Nanobody design against a Bombilactobacillus DUF2969 protein

The target was a DUF2969 family protein from Bombilactobacillus, possibly a single domain of it. The site lay mainly along its N-terminal strand and C-terminal helix.

Target sequence: MKTKERKFNIDLLEKDSNSWQLVVNLKYQEQVIANIKQLDTKHFEVVLVDDVNATKNTVSSLEEAVNSALMTFNLHLH

Starting nanobody (VHH): QVQLVETGGGLVQAGGSLRLSCAASGNIDKFGWTGWYRQAPGKQRELVAAILGSGNTNYADSVQGRFTISRDNAKNAVYLQMNSLTPEDTAVYFCNANKFNFGFGLELQLYWGQGTQVTVSS

All structures, and every verdict on how a change affected binding, were computed rather than measured. Each step modified the parent sequence, meaning the best design so far. Numbering runs sequentially along each chain, not by an antibody scheme, and residues belong to the nanobody unless assigned to the target.

Step 1. N56L in CDR2 and L110K in CDR3 together ranked worse than the starting design. Neither sequence could be placed reliably on the target, so no contacts explained the difference. Both changes were dropped.

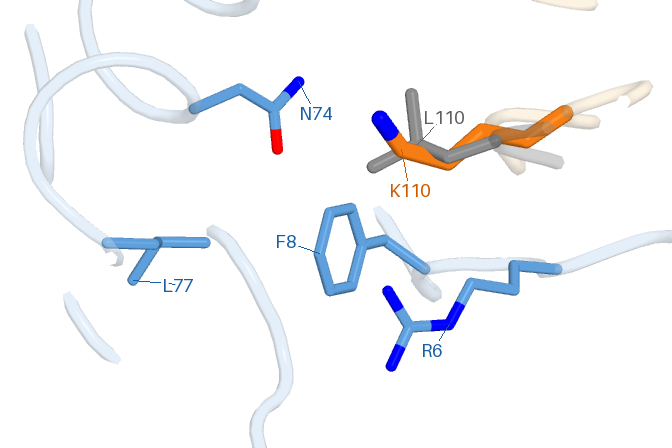
L110K near target R6, F8 and N74, with the old side chain gray, the new one orange and target residues blue. Dashes in these pictures mark polar contacts in a single prediction; the text counts only contacts that most of the models share.

Step 2. L52Q in CDR2, with F100K and L110V in CDR3, was predicted to improve binding, and all three were kept. A credible complex now emerged. Q52 and K100 hydrogen-bonded to N67 on the target helix, and K100 formed a salt bridge with target E63, bonds the former hydrophobic side chains could not make. V110 paired its backbone with target R6 and rested against target F8.

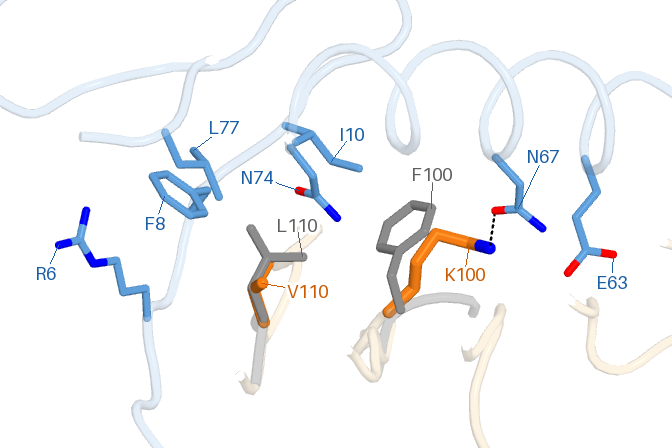
L110V and F100K with target R6, F8, E63 and N67.

Step 3. Q52L, N56S and N98R were predicted to impair binding severely and were discarded. In the parent sequence, Q52, N56 and N98 had hydrogen-bonded to target N67, E64 and N74, respectively. The variant had no dependable placement, possibly because this polar network along the helix was disrupted.

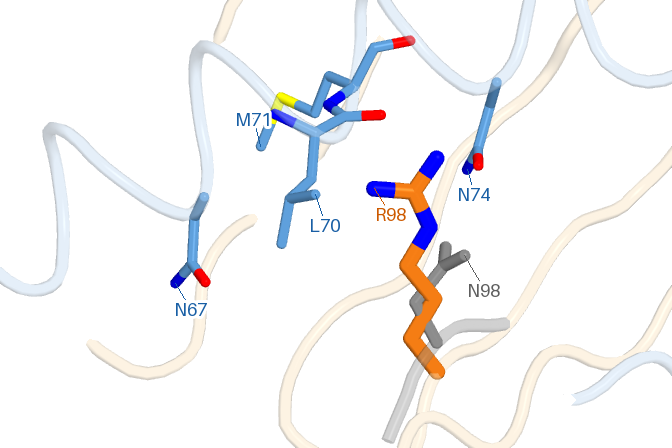
N98R, overlaid on the parent's pose, with target N67, L70, M71 and N74.

Step 4. The CDR3 changes L108T and V110I were predicted to be tolerated, without advantage, and the parent sequence stayed. Both positions kept their backbone bonds to target F8 and R6, which may explain the tolerance. Side-chain packing at 108 shifted from target L70 to target F8, while hydrogen bonds elsewhere were both gained and lost.

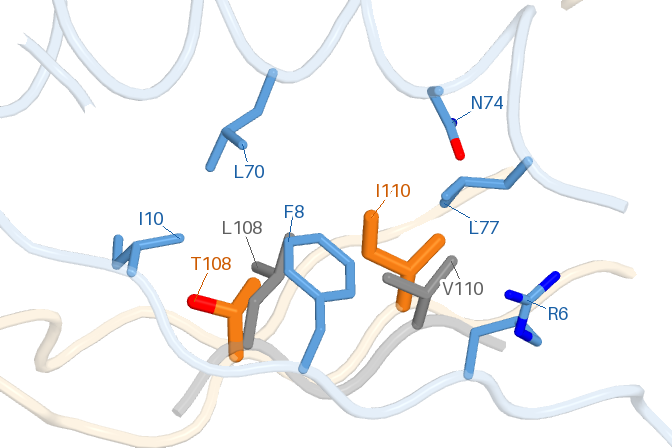
V110I and L108T with target R6, F8, L70 and N74.

Step 5. With N56R, F104R and Q109Y, the nanobody was more likely to bind, by the model, and became the parent sequence. R56 replaced a hydrogen bond to target E64 with a salt bridge and also lay against target V59. Y109 covered target E5 and K7, where glutamine had met only the lysine. Position 104 made no lasting contact before or after, so the other two changes seemed the likelier contributors.

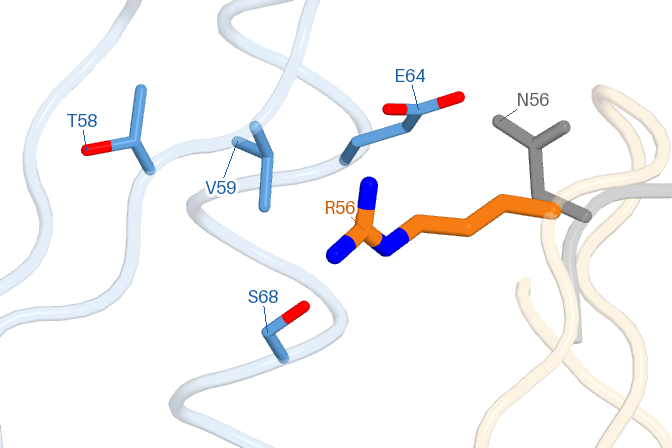
N56R with target V59, E64 and S68.

Step 6. G105H, alone in CDR3, ranked better and was retained. Glycine had made no stable contact, and histidine only grazed target N9, too little to explain the gain. Replacing a flexible glycine may have steadied the loop.

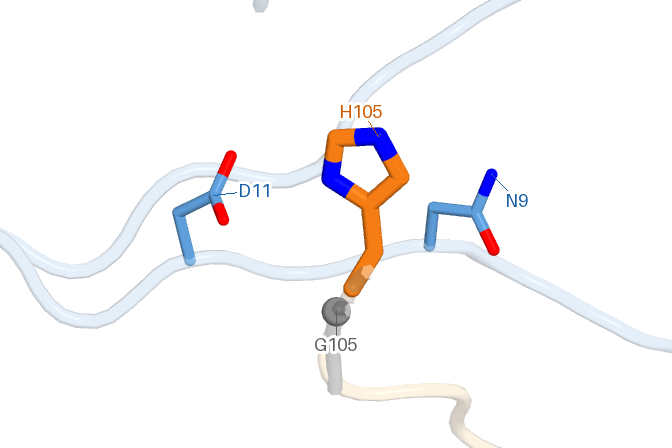
G105H with target N9 and D11.

Step 7. The combination of L106H, E107T and Y109F was predicted to be harmful and was set aside. H106 preserved the backbone bond and packing with target I10. However, T107 lost the salt bridge to target K7, and F109 no longer reached target E5. Poorer polar complementarity with the strand was a plausible cause.

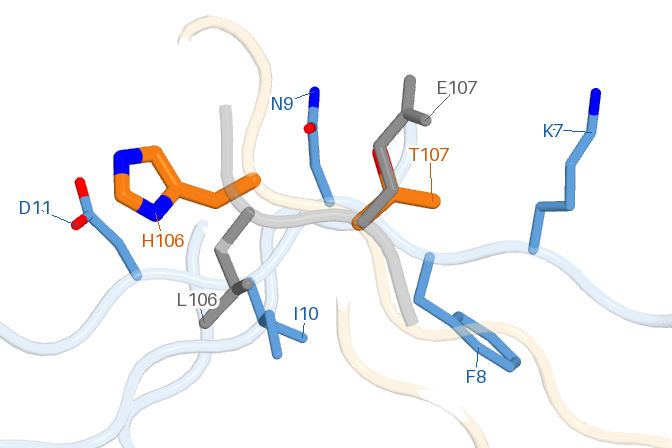
L106H and E107T with target K7 and I10.

Step 8. A50L in CDR2 made the nanobody less likely to bind, by the model, so alanine remained. Leucine packed against target M71 and L75, whereas alanine had only brushed the methionine. Yet G32 and W33 lost contacts with target N67, and Y37 lost its bond to the backbone of target M71, suggesting that the extra bulk displaced the helix.

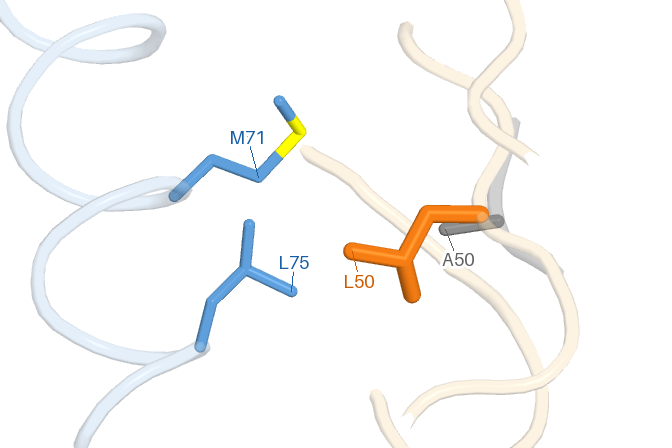
A50L with target M71 and L75, the parent overlaid on the variant's pose.

Step 9. G53R in CDR2 and L106I in CDR3 were predicted to be advantageous and were carried forward. R53 formed a salt bridge with target E63, where glycine had offered no persistent contact. I106 engaged target I10 much as leucine had. The added charge pair was the more evident explanation, although it was not tested alone.

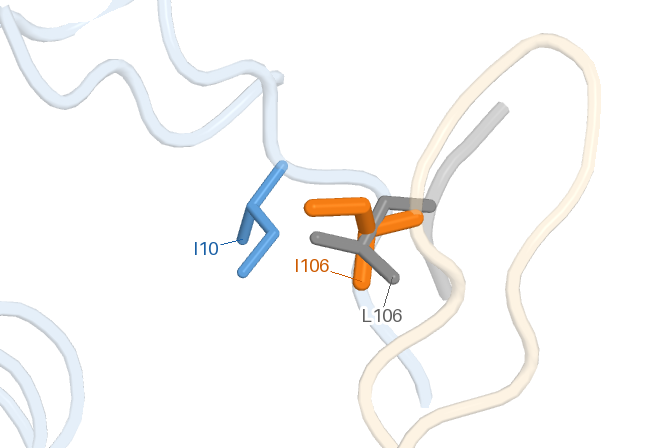
L106I with target I10.

Step 10. R53N with V110Q ranked worse, leaving the parent sequence unchanged. N53 reduced the salt bridge with target E63 to a hydrogen bond. Q110 kept valine's contacts but put a polar amide beside the ring of target F8, and Y37 and N96 lost their bonds to target N74. Any of these could have contributed.

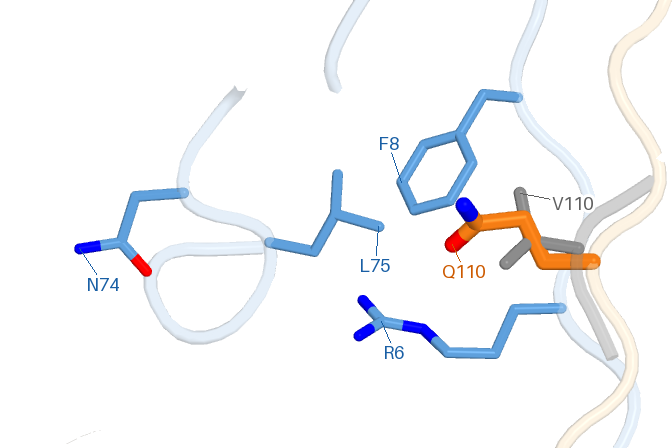
V110Q with target R6, F8 and N74.

Step 11. W33T in CDR1, with Q52S and R56Y in CDR2, was predicted to be highly damaging and was rejected. W33 had lain across target N67, L70 and M71, Q52 had bonded to target N67 and S68, and R56 had paired with target E64. No well-defined complex remained, probably because several supports on the helix were removed at once.

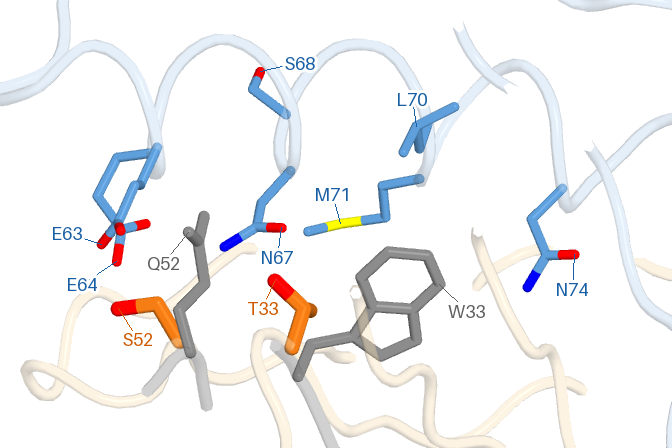
W33T and Q52S with target N67, S68, L70 and M71.

Step 12. S54G, R104P and Y109H were predicted to impair binding and were not kept. G54 gave up serine's hydrogen bond to target E64, and P104 lost a marginal contact with target D11. H109 gained a hydrogen bond to target E5, but neighbouring E107 lost its salt bridge to target K7. The losses apparently outweighed the gains.

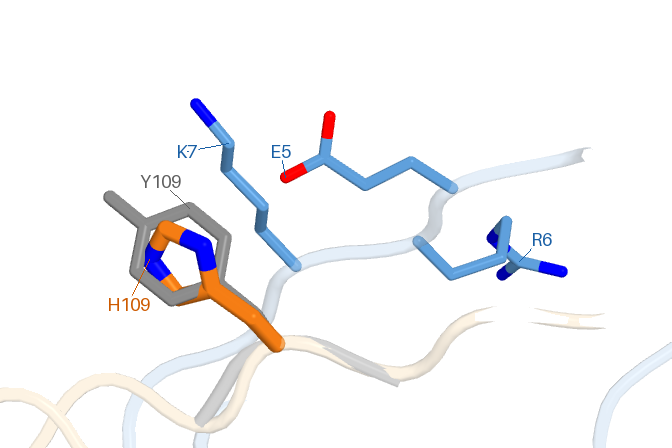
Y109H with target E5, R6 and K7.

Step 13. The single change I106P ranked worse, and isoleucine stayed. Proline still packed against target I10 and also met target D11, but the backbone hydrogen bond to target I10 disappeared. Leucine, histidine and isoleucine had all kept that bond, so proline's lack of an amide hydrogen was the likely cause.

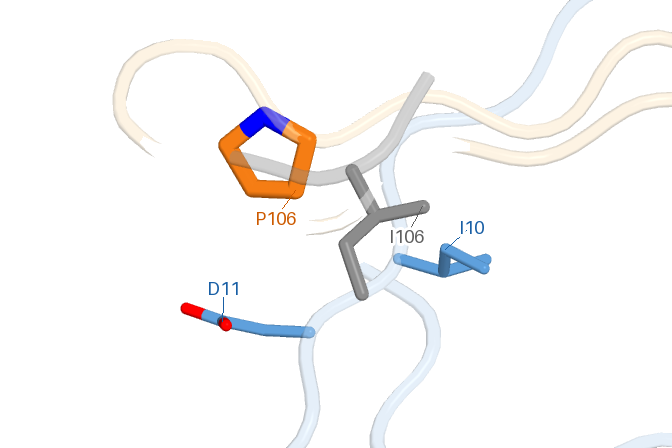
I106P with target I10 and D11.

Step 14. A variant carrying G32N, W33R and V110I was far less likely to bind, by the model, and was abandoned. It found no reliable position on the target. Since V110I had been tolerated in step 4, suspicion fell on CDR1, where G32 had bonded through its backbone to target N67 and W33 had covered target L70 and M71, a hydrophobic patch ill suited to arginine.

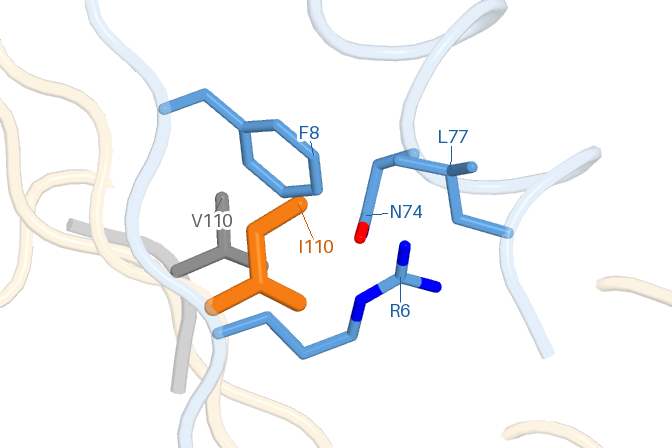
V110I with target R6, F8 and N74.

Step 15. G32N, K100Y and F102L were together predicted to be helpful and entered the parent sequence. N32 hydrogen-bonded to target E63 in place of glycine's backbone bond to target N67. Y100 kept lysine's hydrogen bond to target N67 and added packing against target V66 and L70. L102 settled against target L62 and E63, where phenylalanine had found no steady partner. Broader coverage of the helix probably helped, and the result pointed to W33R as the main liability in step 14.

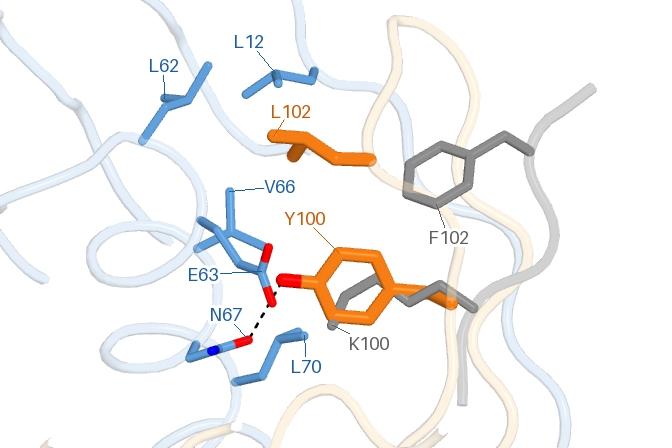
K100Y and F102L with target L62, E63, V66, N67 and L70.

Step 16. W33H with R56L ranked about level with the parent sequence, which was retained. H33 kept a ring against target N67, L70 and M71, losing contact with target N74 but adding a hydrogen bond to target N67. L56 still touched target E64 without a salt bridge, suggesting that this charge pair was dispensable or its loss was offset.

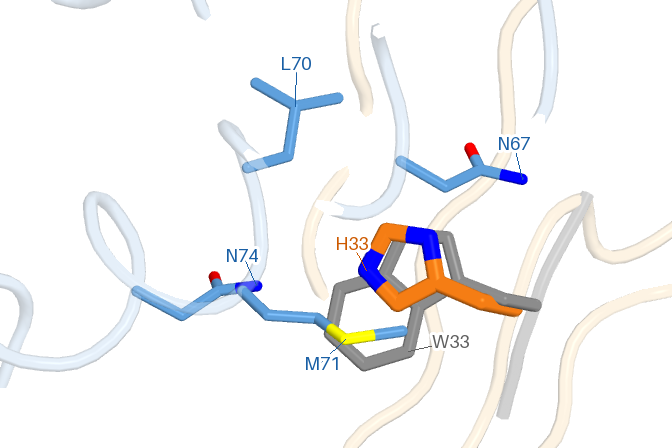
W33H with target N67, L70, M71 and N74.

The best design came from step 15 and ranked far better than the start. Its net changes were G32N, L52Q, G53R, N56R, F100Y, F102L, F104R, G105H, L106I, Q109Y and L110V, and its interface was predicted with confidence.

Final sequence: QVQLVETGGGLVQAGGSLRLSCAASGNIDKFNWTGWYRQAPGKQRELVAAIQRSGRTNYADSVQGRFTISRDNAKNAVYLQMNSLTPEDTAVYFCNANKYNLGRHIELYVYWGQGTQVTVSS

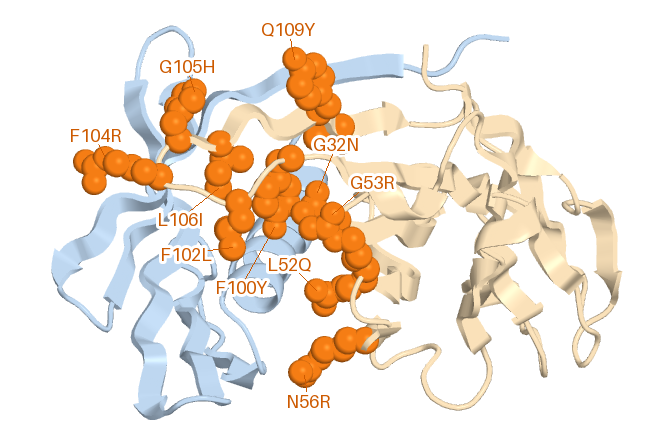
The final complex, with the target pale blue, the nanobody pale orange and side chains that differ from the start as orange spheres.

Along the target strand, the predictions favored an extended binder backbone, with positions 104, 106, 108, 110 and 112 pairing with target L12, I10, F8, R6 and K4, respectively. Aliphatic side chains at 106, 108 and 110 suited target I10 and F8, although threonine was tolerated at 108. Glutamate at 107 and tyrosine at 109 complemented target K7, and histidine was preferred to glycine at 105.

Along the helix, they favored rings at 33 and 100 over target V66, L70 and M71, leucine at 102 beside target L62, and glutamine at 52 bonding to target N67. The acidic target pair E63 and E64 was matched by arginine at 53, hydrogen-bond donors at 32 and 54 and, less strictly, arginine at 56. The clearest things to avoid were proline at 106 and leucine's bulk at 50. Combined changes also argued against losing the ring at 33, replacing Q52, or placing a polar or charged side chain at 110.